The target is an integron cassette protein containing an Hfx-Cass5 domain, from Saccharospirillum sp. MSK14-1. The binding site spans a helical face, nearby loops and an adjoining strand.

Target sequence: MIVEEISKIEILENGEMYLVLSSGGKEEYHNIYREAAEVYWDRERKAFKAPTPRKWSHVDWYKHIVSVAASGLRLSLQVSDNTIWVNVPEPTKSEILGLIK

The starting binder is a 121-residue nanobody: QVQLVESGGGLVQPGGSLRLSCAASGITISESIVGWYRQAPGKQRELVARSWFPGATRYADSVKGRFTISRDNDKSTVYLQMNSLKPEDTAVYYCNIADVDWFTGVLEESWGQGTQVTVSS

The predicted pose of the binder on its target:
């Protein structure tokens, strides 16, 4: 598994969520679209992105992106103390940080 | 200790159906990635179906519309319903269950020993 640190988690005004990689990622990360519907790599933002939620929460989409990256691309996406949280509601941030197995 | 036991394989005529089961012990699968892979003689193991929490699925193009992955969380069991079977579906089918640490993204996988599916006249 390749480790990728998440430098920023941002929710835009339209509800799309971006998990920005501190490394800037690699061109091959585009292939994530083959692994699961509606999960994409945004080359310009250097981020995996989820759509505006409909039935799923932002937490559900976070879990899904991490899961698809691990199973499909063999990427270990990691939140760290350096991760910047932009426009993420406190309950959502707390729930993501509380995901421990 | 996680153990996966596949069952439900066998010999079937073209056009027939089989339901594979994968009984998991030592693990709760409600938030796991579950999947079925297959390997025919002389070929590489290939993905057949995968299911993620919270419910997304992916199928190989060759099985779309014919195969359905499902799970029963209370029984810790994963299923593969295979309909309209073709000779090219002949392979050993393997169950795969993976758990993700949602914070770090580390993946830990478990594999079954496989069950043979043979589709022939």
């Amino acid at each position: 598994m390749i480790v990728e640190e998440i430098s920023k988690i941002e929710i835009l005004e339209n509800g799309e969520m971006y998990l920005v990689l501190s490394s800037g990622g690699k061109e091959e990360y585009h292939n994530i679209y083959r692994e699961a519907a509606e999960v994409y790599w945004d080359r310009e933002r250097k981020a995996f992105k989820a759509p505006t939620p409909r039935k799923w929460s932002h937490v559900d989409w976070y879990k899904h992106i991490v899961s698809v990256a691990a199973s499909g691309l063999r990427l270990s996406l990691q939140v760290s103390d350096n991760t910047i949280w932009v426009n993420v509601p406190e309950p959502t941030k707390s729930e993501i940080l509380g995901l421990i197995k | 200790q996680v153990q996966l036991v596949e069952s439900g394989g066998g010999l079937v005529q073209p056009g027939g159906s089989l339901r594979l089961s994968c009984a998991a012990s030592g693990i709760t699968i409600s938030e796991s990635i579950v999947g079925w892979y297959r390997q025919a003689p002389g070929k590489q193991r290939e993905l057949v179906a995968r299911s993620w929490f919270p419910g997304a699925t992916r199928y190989a193009d060759s099985v779309k519309g014919r195969f359905t992955i499902s799970r029963d969380n209370d029984k810790s069991t994963v299923y593969l319903q295979m309909n309209s079977l073709k000779p090219e579906d002949t392979a050993v089918y393997y169950c795969n269950i993976a758990d993700v640490d949602w914070f770090t993204g580390v993946l830990e996988e478990s594999w079954g020993q496989g069950t043979q599916v043979t589709v022939s006249s």

Residues are numbered sequentially along each chain, without an antibody numbering scheme. All structures and binding outcomes here are computed, with no experimental measurement behind them.

At the start, the binder's CDR2 rests Trp52 against target His64, Ser67 and Val68, while its Arg50 and Arg58 form salt bridges with target Glu35. Glu31 in CDR1 pairs with target Lys63, and Glu109 in CDR3 with target Arg74. Each step modifies the parent sequence, meaning the best design so far.

## Step 1: Asp99→Glu and Gly105→Asp

How does this variant compare with the parent sequence in predicted affinity?

Result: It falls far short, and the complex cannot be modelled reliably. In the parent's CDR3, Asp99 has no steady partner, while Gly105 grazes target Ala70, Leu75 and Ser76. A charged side chain may fit poorly in glycine's place, though either replacement could be responsible.

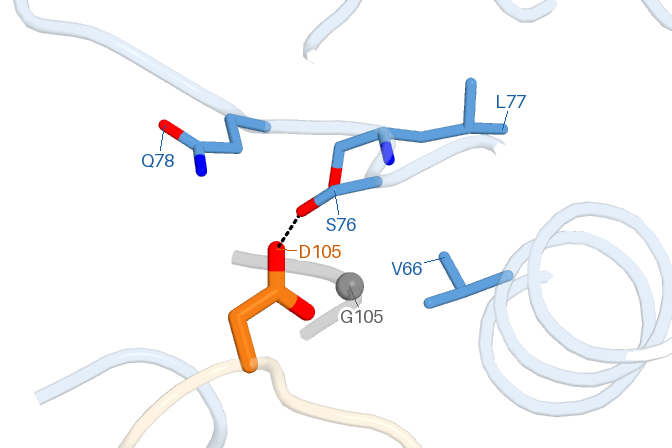
Gly105→Asp, with the old residue gray, the new one orange, and target Val66, Ser76, Leu77 and Gln78 blue. Each close-up shows one of several predicted models, with close polar atoms joined by dashes; only those that persist from model to model count as bonds in the text.

## Step 2: Arg50→Tyr and Thr104→Leu

Are these replacements favourable for binding?

Result: No, they are predicted to be unfavourable, and the binder's placement becomes uncertain. Binder Arg50 normally pairs with target Glu35, and Thr104 uses its backbone to hydrogen-bond with target Ser76. Tyrosine lacks the positive charge for that salt bridge, one plausible cause.

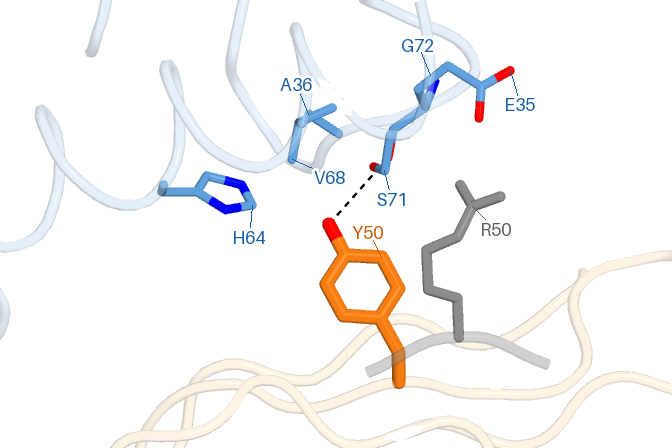
Arg50→Tyr near target Glu35, Ala36, Val68 and Ser71.

## Step 3: Val106→Leu and Leu107→Asn

Should this variant bind better or worse than the parent sequence?

Result: Far worse; predicted binding drops, and no dependable arrangement emerges. Binder Val106 only brushes the target, but Leu107 lies against target Met1, Ala70 and Ser71. Polar asparagine may suit this largely nonpolar patch poorly.

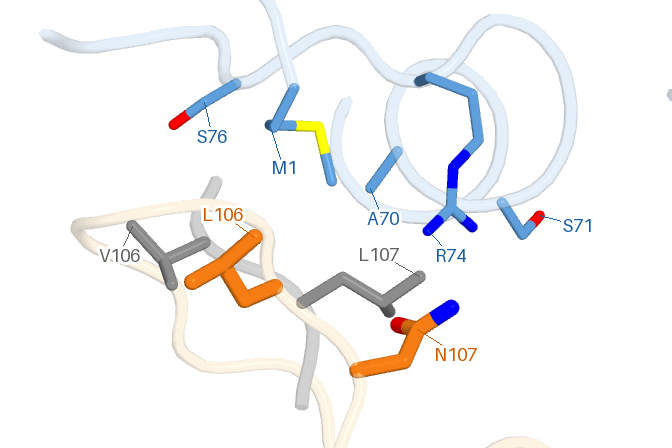
Leu107→Asn and Val106→Leu near target Met1, Ala70, Ser71 and Ser76.

## Step 4: Thr104→Lys and Leu107→Tyr

How do these replacements alter the interaction?

Result: The modelled interaction is greatly diminished, with no trustworthy geometry to inspect. Lysine brings charge to the position that bonds with target Ser76, and tyrosine brings bulk to the patch at target Met1 and Ala70. Either could unseat CDR3.

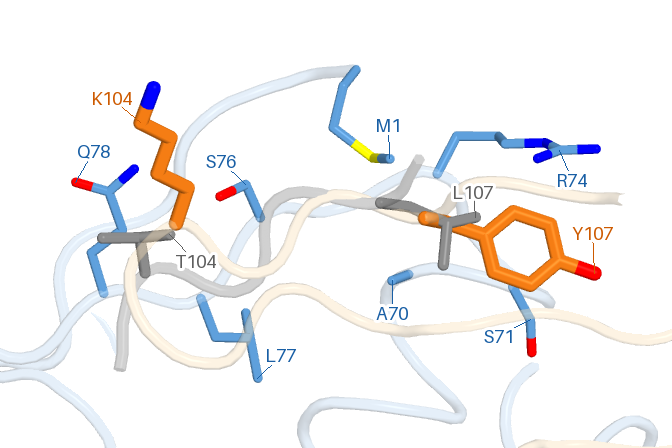
Leu107→Tyr and Thr104→Lys near target Met1, Ala70, Ser76 and Gln78.

## Step 5: Arg58→Gln and Trp102→Phe

Is this pair harmful or helpful?

Result: Helpful, according to the prediction, and both replacements enter the parent sequence. Binder Gln58 hydrogen-bonds with target Glu35, giving up arginine's salt bridge and its bond to the target Arg34 backbone. Binder Phe102 keeps contact with target Lys63 and Leu99, adds Val66, and bonds through its backbone to Tyr62. The smaller ring may seat CDR3 more snugly, but the two effects cannot be separated.

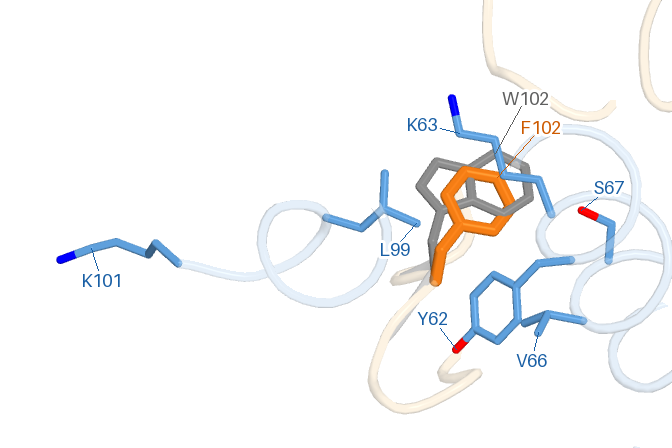
Trp102→Phe among target Tyr62, Lys63, Val66 and Leu99.

## Step 6: Phe53→Trp

Would binding be weaker or stronger than with the parent sequence?

Result: Stronger, as modelled, so Trp53 is carried forward. In the parent, this CDR2 phenylalanine touches target Trp56 and His64. Tryptophan keeps both and also reaches target Lys63, suggesting that its broader ring covers more of the helix.

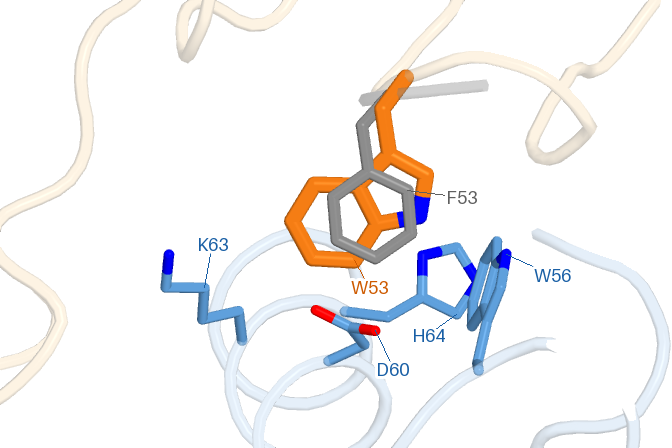
Phe53→Trp beside target Trp56, Asp60, Lys63 and His64.

## Step 7: Ala56→Pro and Thr104→Ser

How does the expected affinity compare with that of the parent sequence?

Result: It falls far short, without a reliable bound structure. Binder Ala56 skims target Trp56 and His64, and Thr104 makes a backbone bond to target Ser76 that serine could in principle retain. These contacts do not explain the loss, although proline might distort CDR2.

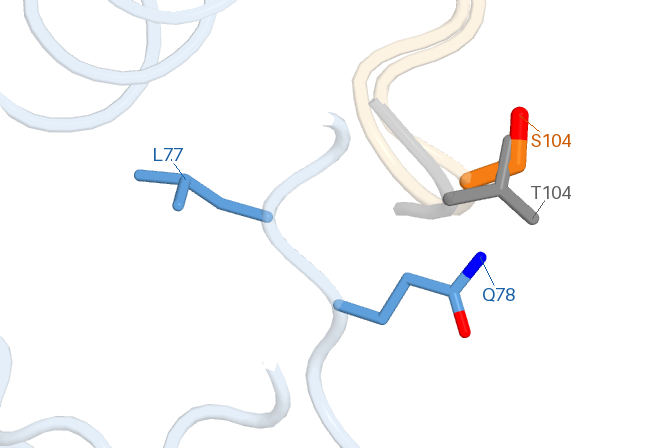
Thr104→Ser beside target Leu77 and Gln78.

## Step 8: Ala56→Phe and Leu107→Phe

Is adding these two rings a favourable change?

Result: No, it is computed to be strongly unfavourable, and the binder finds no convincing position. One ring replaces a small residue near target Trp56, and the other replaces the leucine on target Met1 and Ala70. Crowding is possible at either place.

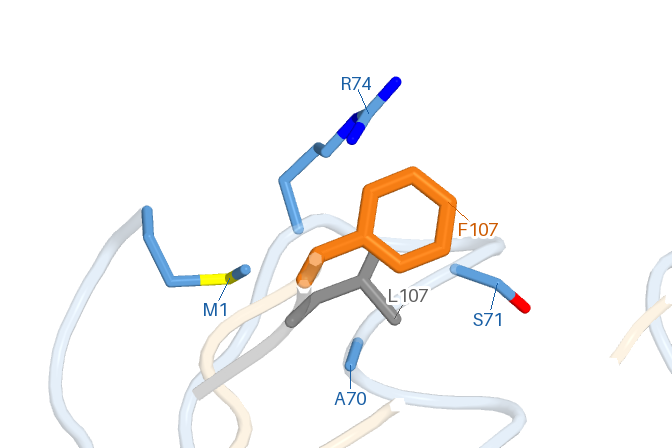
Leu107→Phe near target Met1, Ala70, Ser71 and Arg74.

## Step 9: Ser32→Asp and Asp99→Glu

Is this variant expected to bind better or worse?

Result: Far worse, with no dependable model of the complex. Neither Ser32 in CDR1 nor Asp99 in CDR3 steadily touches the target, so contacts offer no explanation. An effect on the binder's own loop shapes is possible.

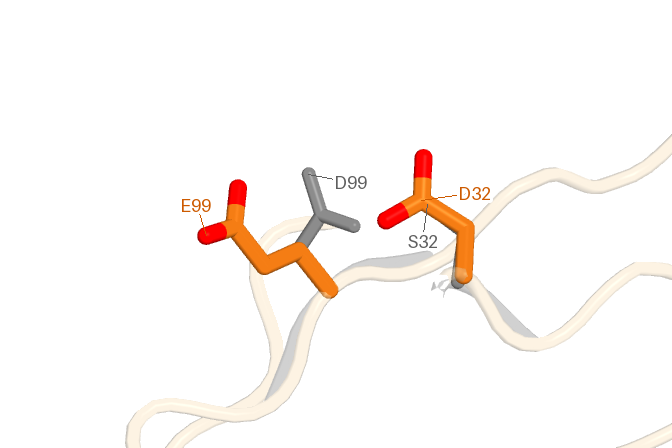
Asp99→Glu and Ser32→Asp, with no target residue close enough to draw.

## Step 10: Leu107→Phe

How does this replacement alone alter the interaction?

Result: The predicted interaction is greatly diminished, and the binder's position is again uncertain. Replacing the leucine that rests on target Met1 and Ala70 is therefore enough to cause a large loss. Asparagine and tyrosine also appear here in losing variants, which suggests that the patch needs both leucine's shape and its nonpolar character.

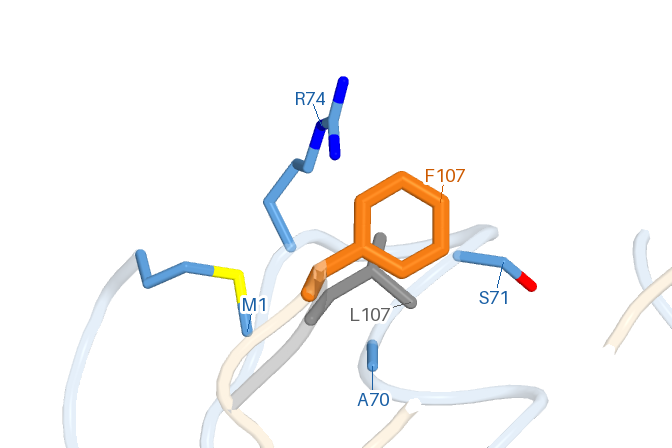
Leu107→Phe beside target Met1, Ala70, Ser71 and Arg74.

## Step 11: Ile33→Val and Asp101→Phe

Are these replacements harmful or helpful?

Result: Harmful, by the prediction. Binder position 33 only skims target Ser67 and Ser71 with either side chain. Binder Asp101 grazes target Val66, whereas phenylalanine leans on target Lys101, and binder Val100 gains contact with target Ser67. The added contacts leave the decline unexplained.

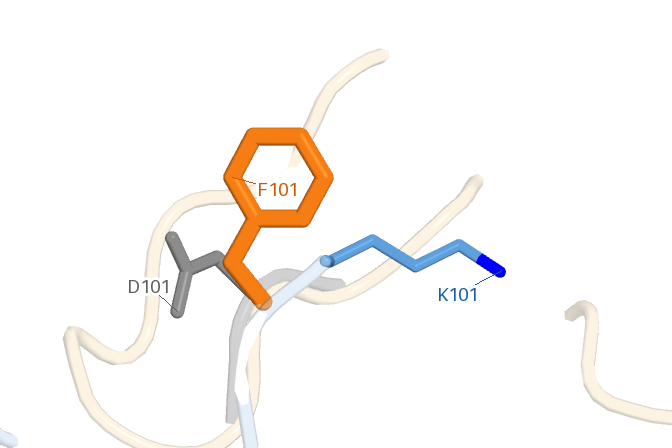
Binder Asp101→Phe beside target Lys101.

## Step 12: Pro54→Leu and Gln58→Lys

Would binding be weaker or stronger with these replacements?

Result: Much stronger, as computed, and both join the parent sequence. Where proline merely brushes target Trp56, binder Leu54 settles against it and target Asp60. Binder Lys58 gives up the bond that glutamine makes to the target Arg34 backbone in this parent, but restores a salt bridge with Glu35. Fuller packing and charge pairing may both contribute.

CDR3 also adjusts. The backbones of its Thr104 and Gly105 gain bonds to target Gln78 and Ser76 respectively, while it loses packing against target Val66, Leu99 and Ile100.

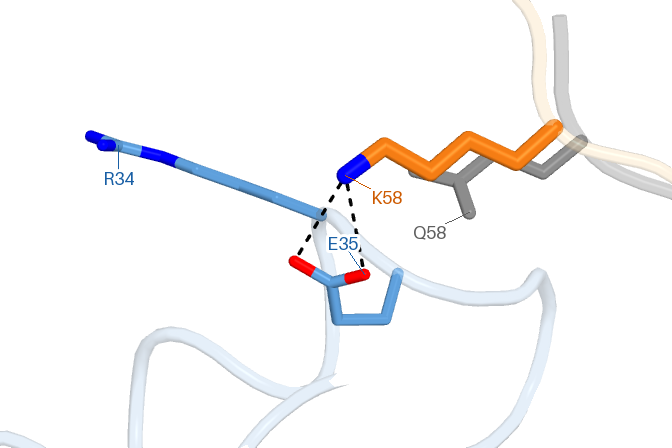
Gln58→Lys beside target Arg34 and Glu35.

## Step 13: Phe103→Ile

How does this variant compare with the parent sequence in modelled affinity?

Result: It outperforms the parent and takes its place. Binder Ile103 keeps the main-chain hydrogen bond with target Val79 and the packing on Leu97, but no longer packs against Val79. Binder Phe102 regains target Val66, while Thr104 loses its bond to target Gln78. The smaller hydrophobic residue may let the loop fit more comfortably.

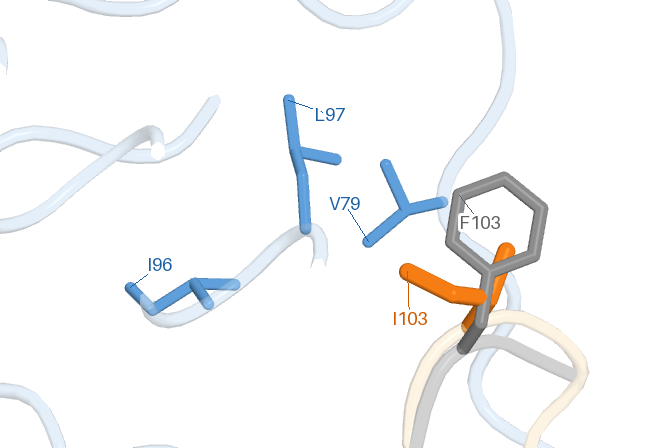
Phe103→Ile near target Val79, Ile96 and Leu97.

## Step 14: Ile33→Val

Is this replacement favourable on its own?

Result: It is predicted to be neutral, and Ile33 stays. The shorter valine loosens contact with target Ser67 and Ser71, while binder Trp52 gains a possibly compensating hydrogen bond to Ser67. This points to Asp101→Phe as the liability in step 11, although the parent differs.

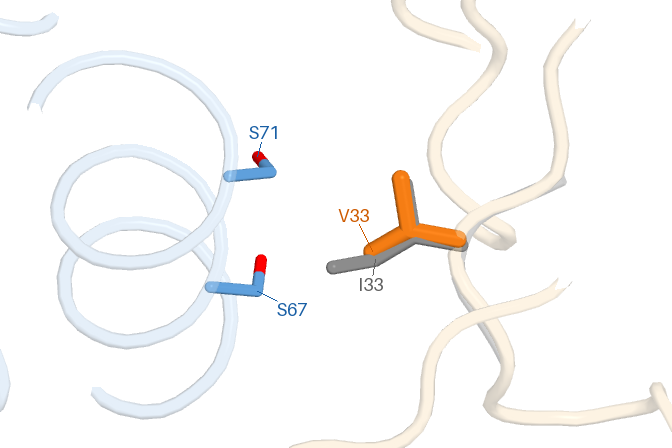
Ile33→Val beside target Ser67 and Ser71.

## Step 15: Arg50→Thr and Asp101→Val

Is this variant likely to bind the target better or worse than the parent sequence?

Result: Far worse; computed binding drops. Neither new residue holds a steady contact. Binder Arg50's salt bridge with target Glu35 and its contacts with Ser71 vanish, and binder Trp52 loses packing on target Ala36 and Ser67. As in step 2, losing arginine is a plausible cause, but it is not isolated.

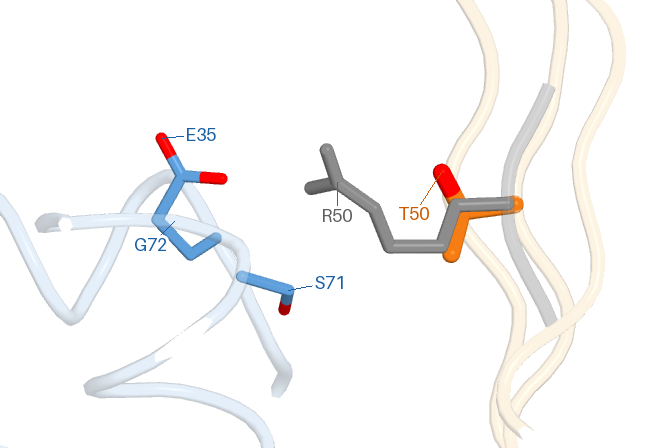
Arg50→Thr near target Glu35, Ser71 and Gly72.

## Step 16: Ile33→Val and Asp101→Glu

What do these replacements do to the interaction?

Result: They leave its predicted strength about the same, and neither is kept. Binder Val33 behaves as in step 14, while Glu101 reaches target Lys101 without forming a salt bridge. The longer acidic side chain appears tolerated but brings no evident benefit.

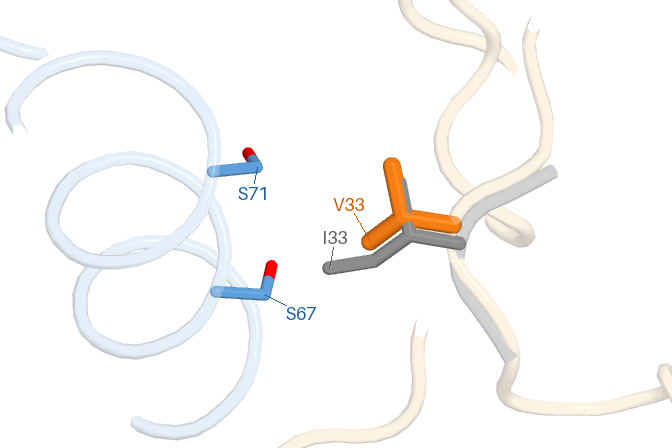
Ile33→Val near target Ser67 and Ser71.

## Step 17: Ile103→Arg and Gly105→Arg

Are two arginines here harmful or helpful?

Result: Very harmful, in the model. Binder position 103 leaves target Val79 and Leu97 for Leu99, Ile100 and Lys101. Binder Arg105 touches target Gln78 and still bonds with Ser76, but loses the main-chain bond with Leu77. Binder Ile33 and Arg50 also lose contact with target Ser71. Long charged side chains seem to disrupt the backbone pairing, outweighing new CDR2 contacts with target Arg34 and Trp56.

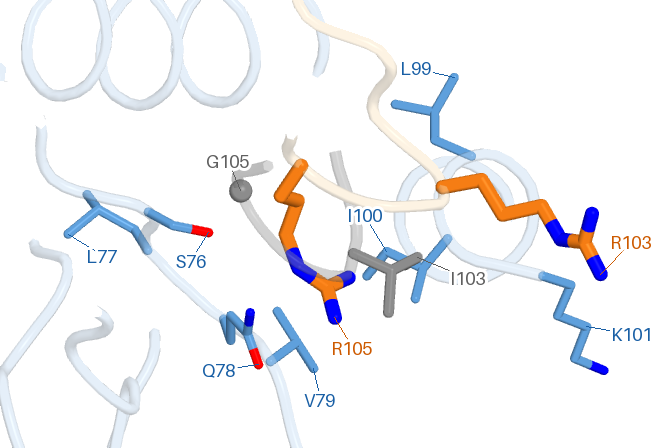
Gly105→Arg and Ile103→Arg near target Ser76 to Val79 and Leu99 to Lys101.

## Step 18: Glu31→Asp and Trp53→Gly

Would this variant bind more weakly or more strongly?

Result: More weakly, by the prediction. Binder Asp31 loses glutamate's salt bridge with target Lys63, probably because it is too short. Binder Gly53 has no ring to lay on target Lys63 and Ser67, where this parent's tryptophan sits. Both losses may matter.

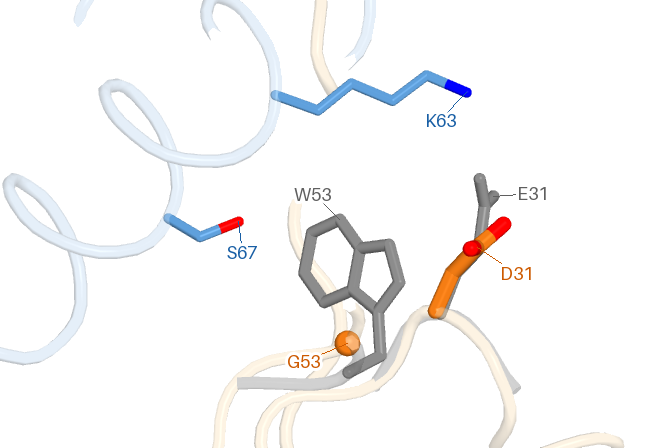
Trp53→Gly and Glu31→Asp beside target Lys63 and Ser67.

## Step 19: Ile33→Val and Gly105→Pro

How does the computed affinity compare with that of the parent sequence?

Result: It falls far short. Binder Pro105 adds packing on target Val66 and Ser76 to Gln78, but loses the main-chain bond with Leu77. Binder Arg50 and Trp52 also lose their hydrogen bonds to target Ser71. Since Ile33→Val alone is neutral, the likely cause is proline, which restricts the backbone and has no amide hydrogen to donate.

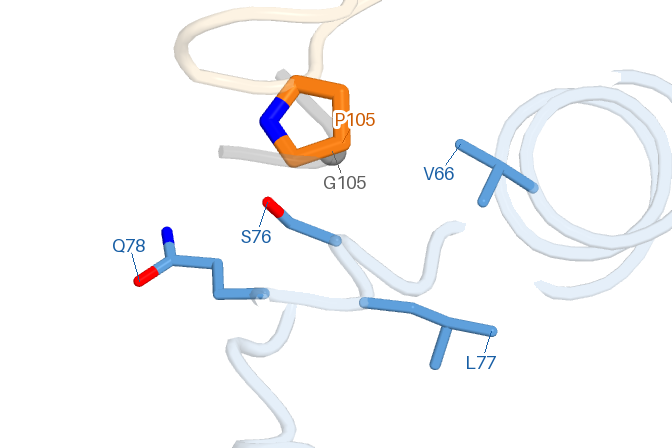
Gly105→Pro near target Val66, Ser76, Leu77 and Gln78.

## The resulting design

The best design comes from step 13 and is predicted to bind far better than the start. It carries Phe53→Trp, Pro54→Leu, Arg58→Lys, Trp102→Phe and Phe103→Ile.

Final sequence: QVQLVESGGGLVQPGGSLRLSCAASGITISESIVGWYRQAPGKQRELVARSWWLGATKYADSVKGRFTISRDNDKSTVYLQMNSLKPEDTAVYYCNIADVDFITGVLEESWGQGTQVTVSS

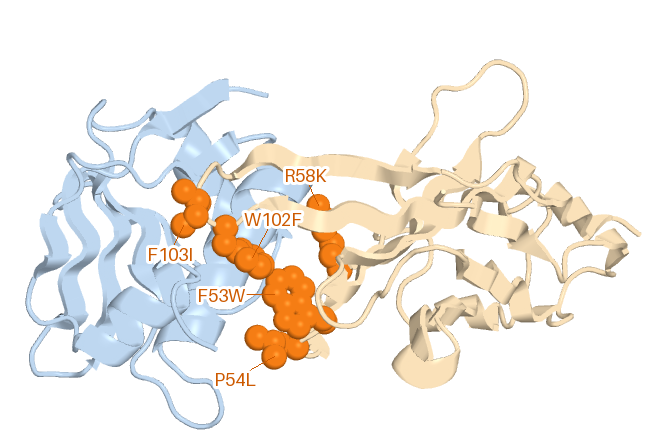
The final complex, with the target pale blue, the binder pale orange and side chains that differ from the start as orange spheres.

On the target's helical face, the predictions favour hydrophobic packing flanked by charge pairs. Binder Trp52 and Trp53 cover the helix around target Lys63 to Val68, and Leu54 meets target Trp56. Positive side chains at binder positions 50 and 58 pair with target Glu35, while glutamates at 31 and 109 reach target Lys63 and Arg74.

In CDR3, they favour moderately sized hydrophobic residues: Phe102 against target Lys63 and Val66, Ile103 against target Leu97, and Leu107 against target Met1 and Ala70. The backbones of binder Ile103 and Gly105 pair with target Val79 and Leu77, an arrangement that glycine appears to suit.

The clearest replacements to avoid are phenylalanine at binder position 107 and proline at 105. With less certainty, because the replacements come in pairs, the predictions also disfavour charge at 103 or 105, removing Arg50, shortening Glu31 and Trp53, hydrophobic residues at 101, and changing Ala56, Asp99 or Thr104.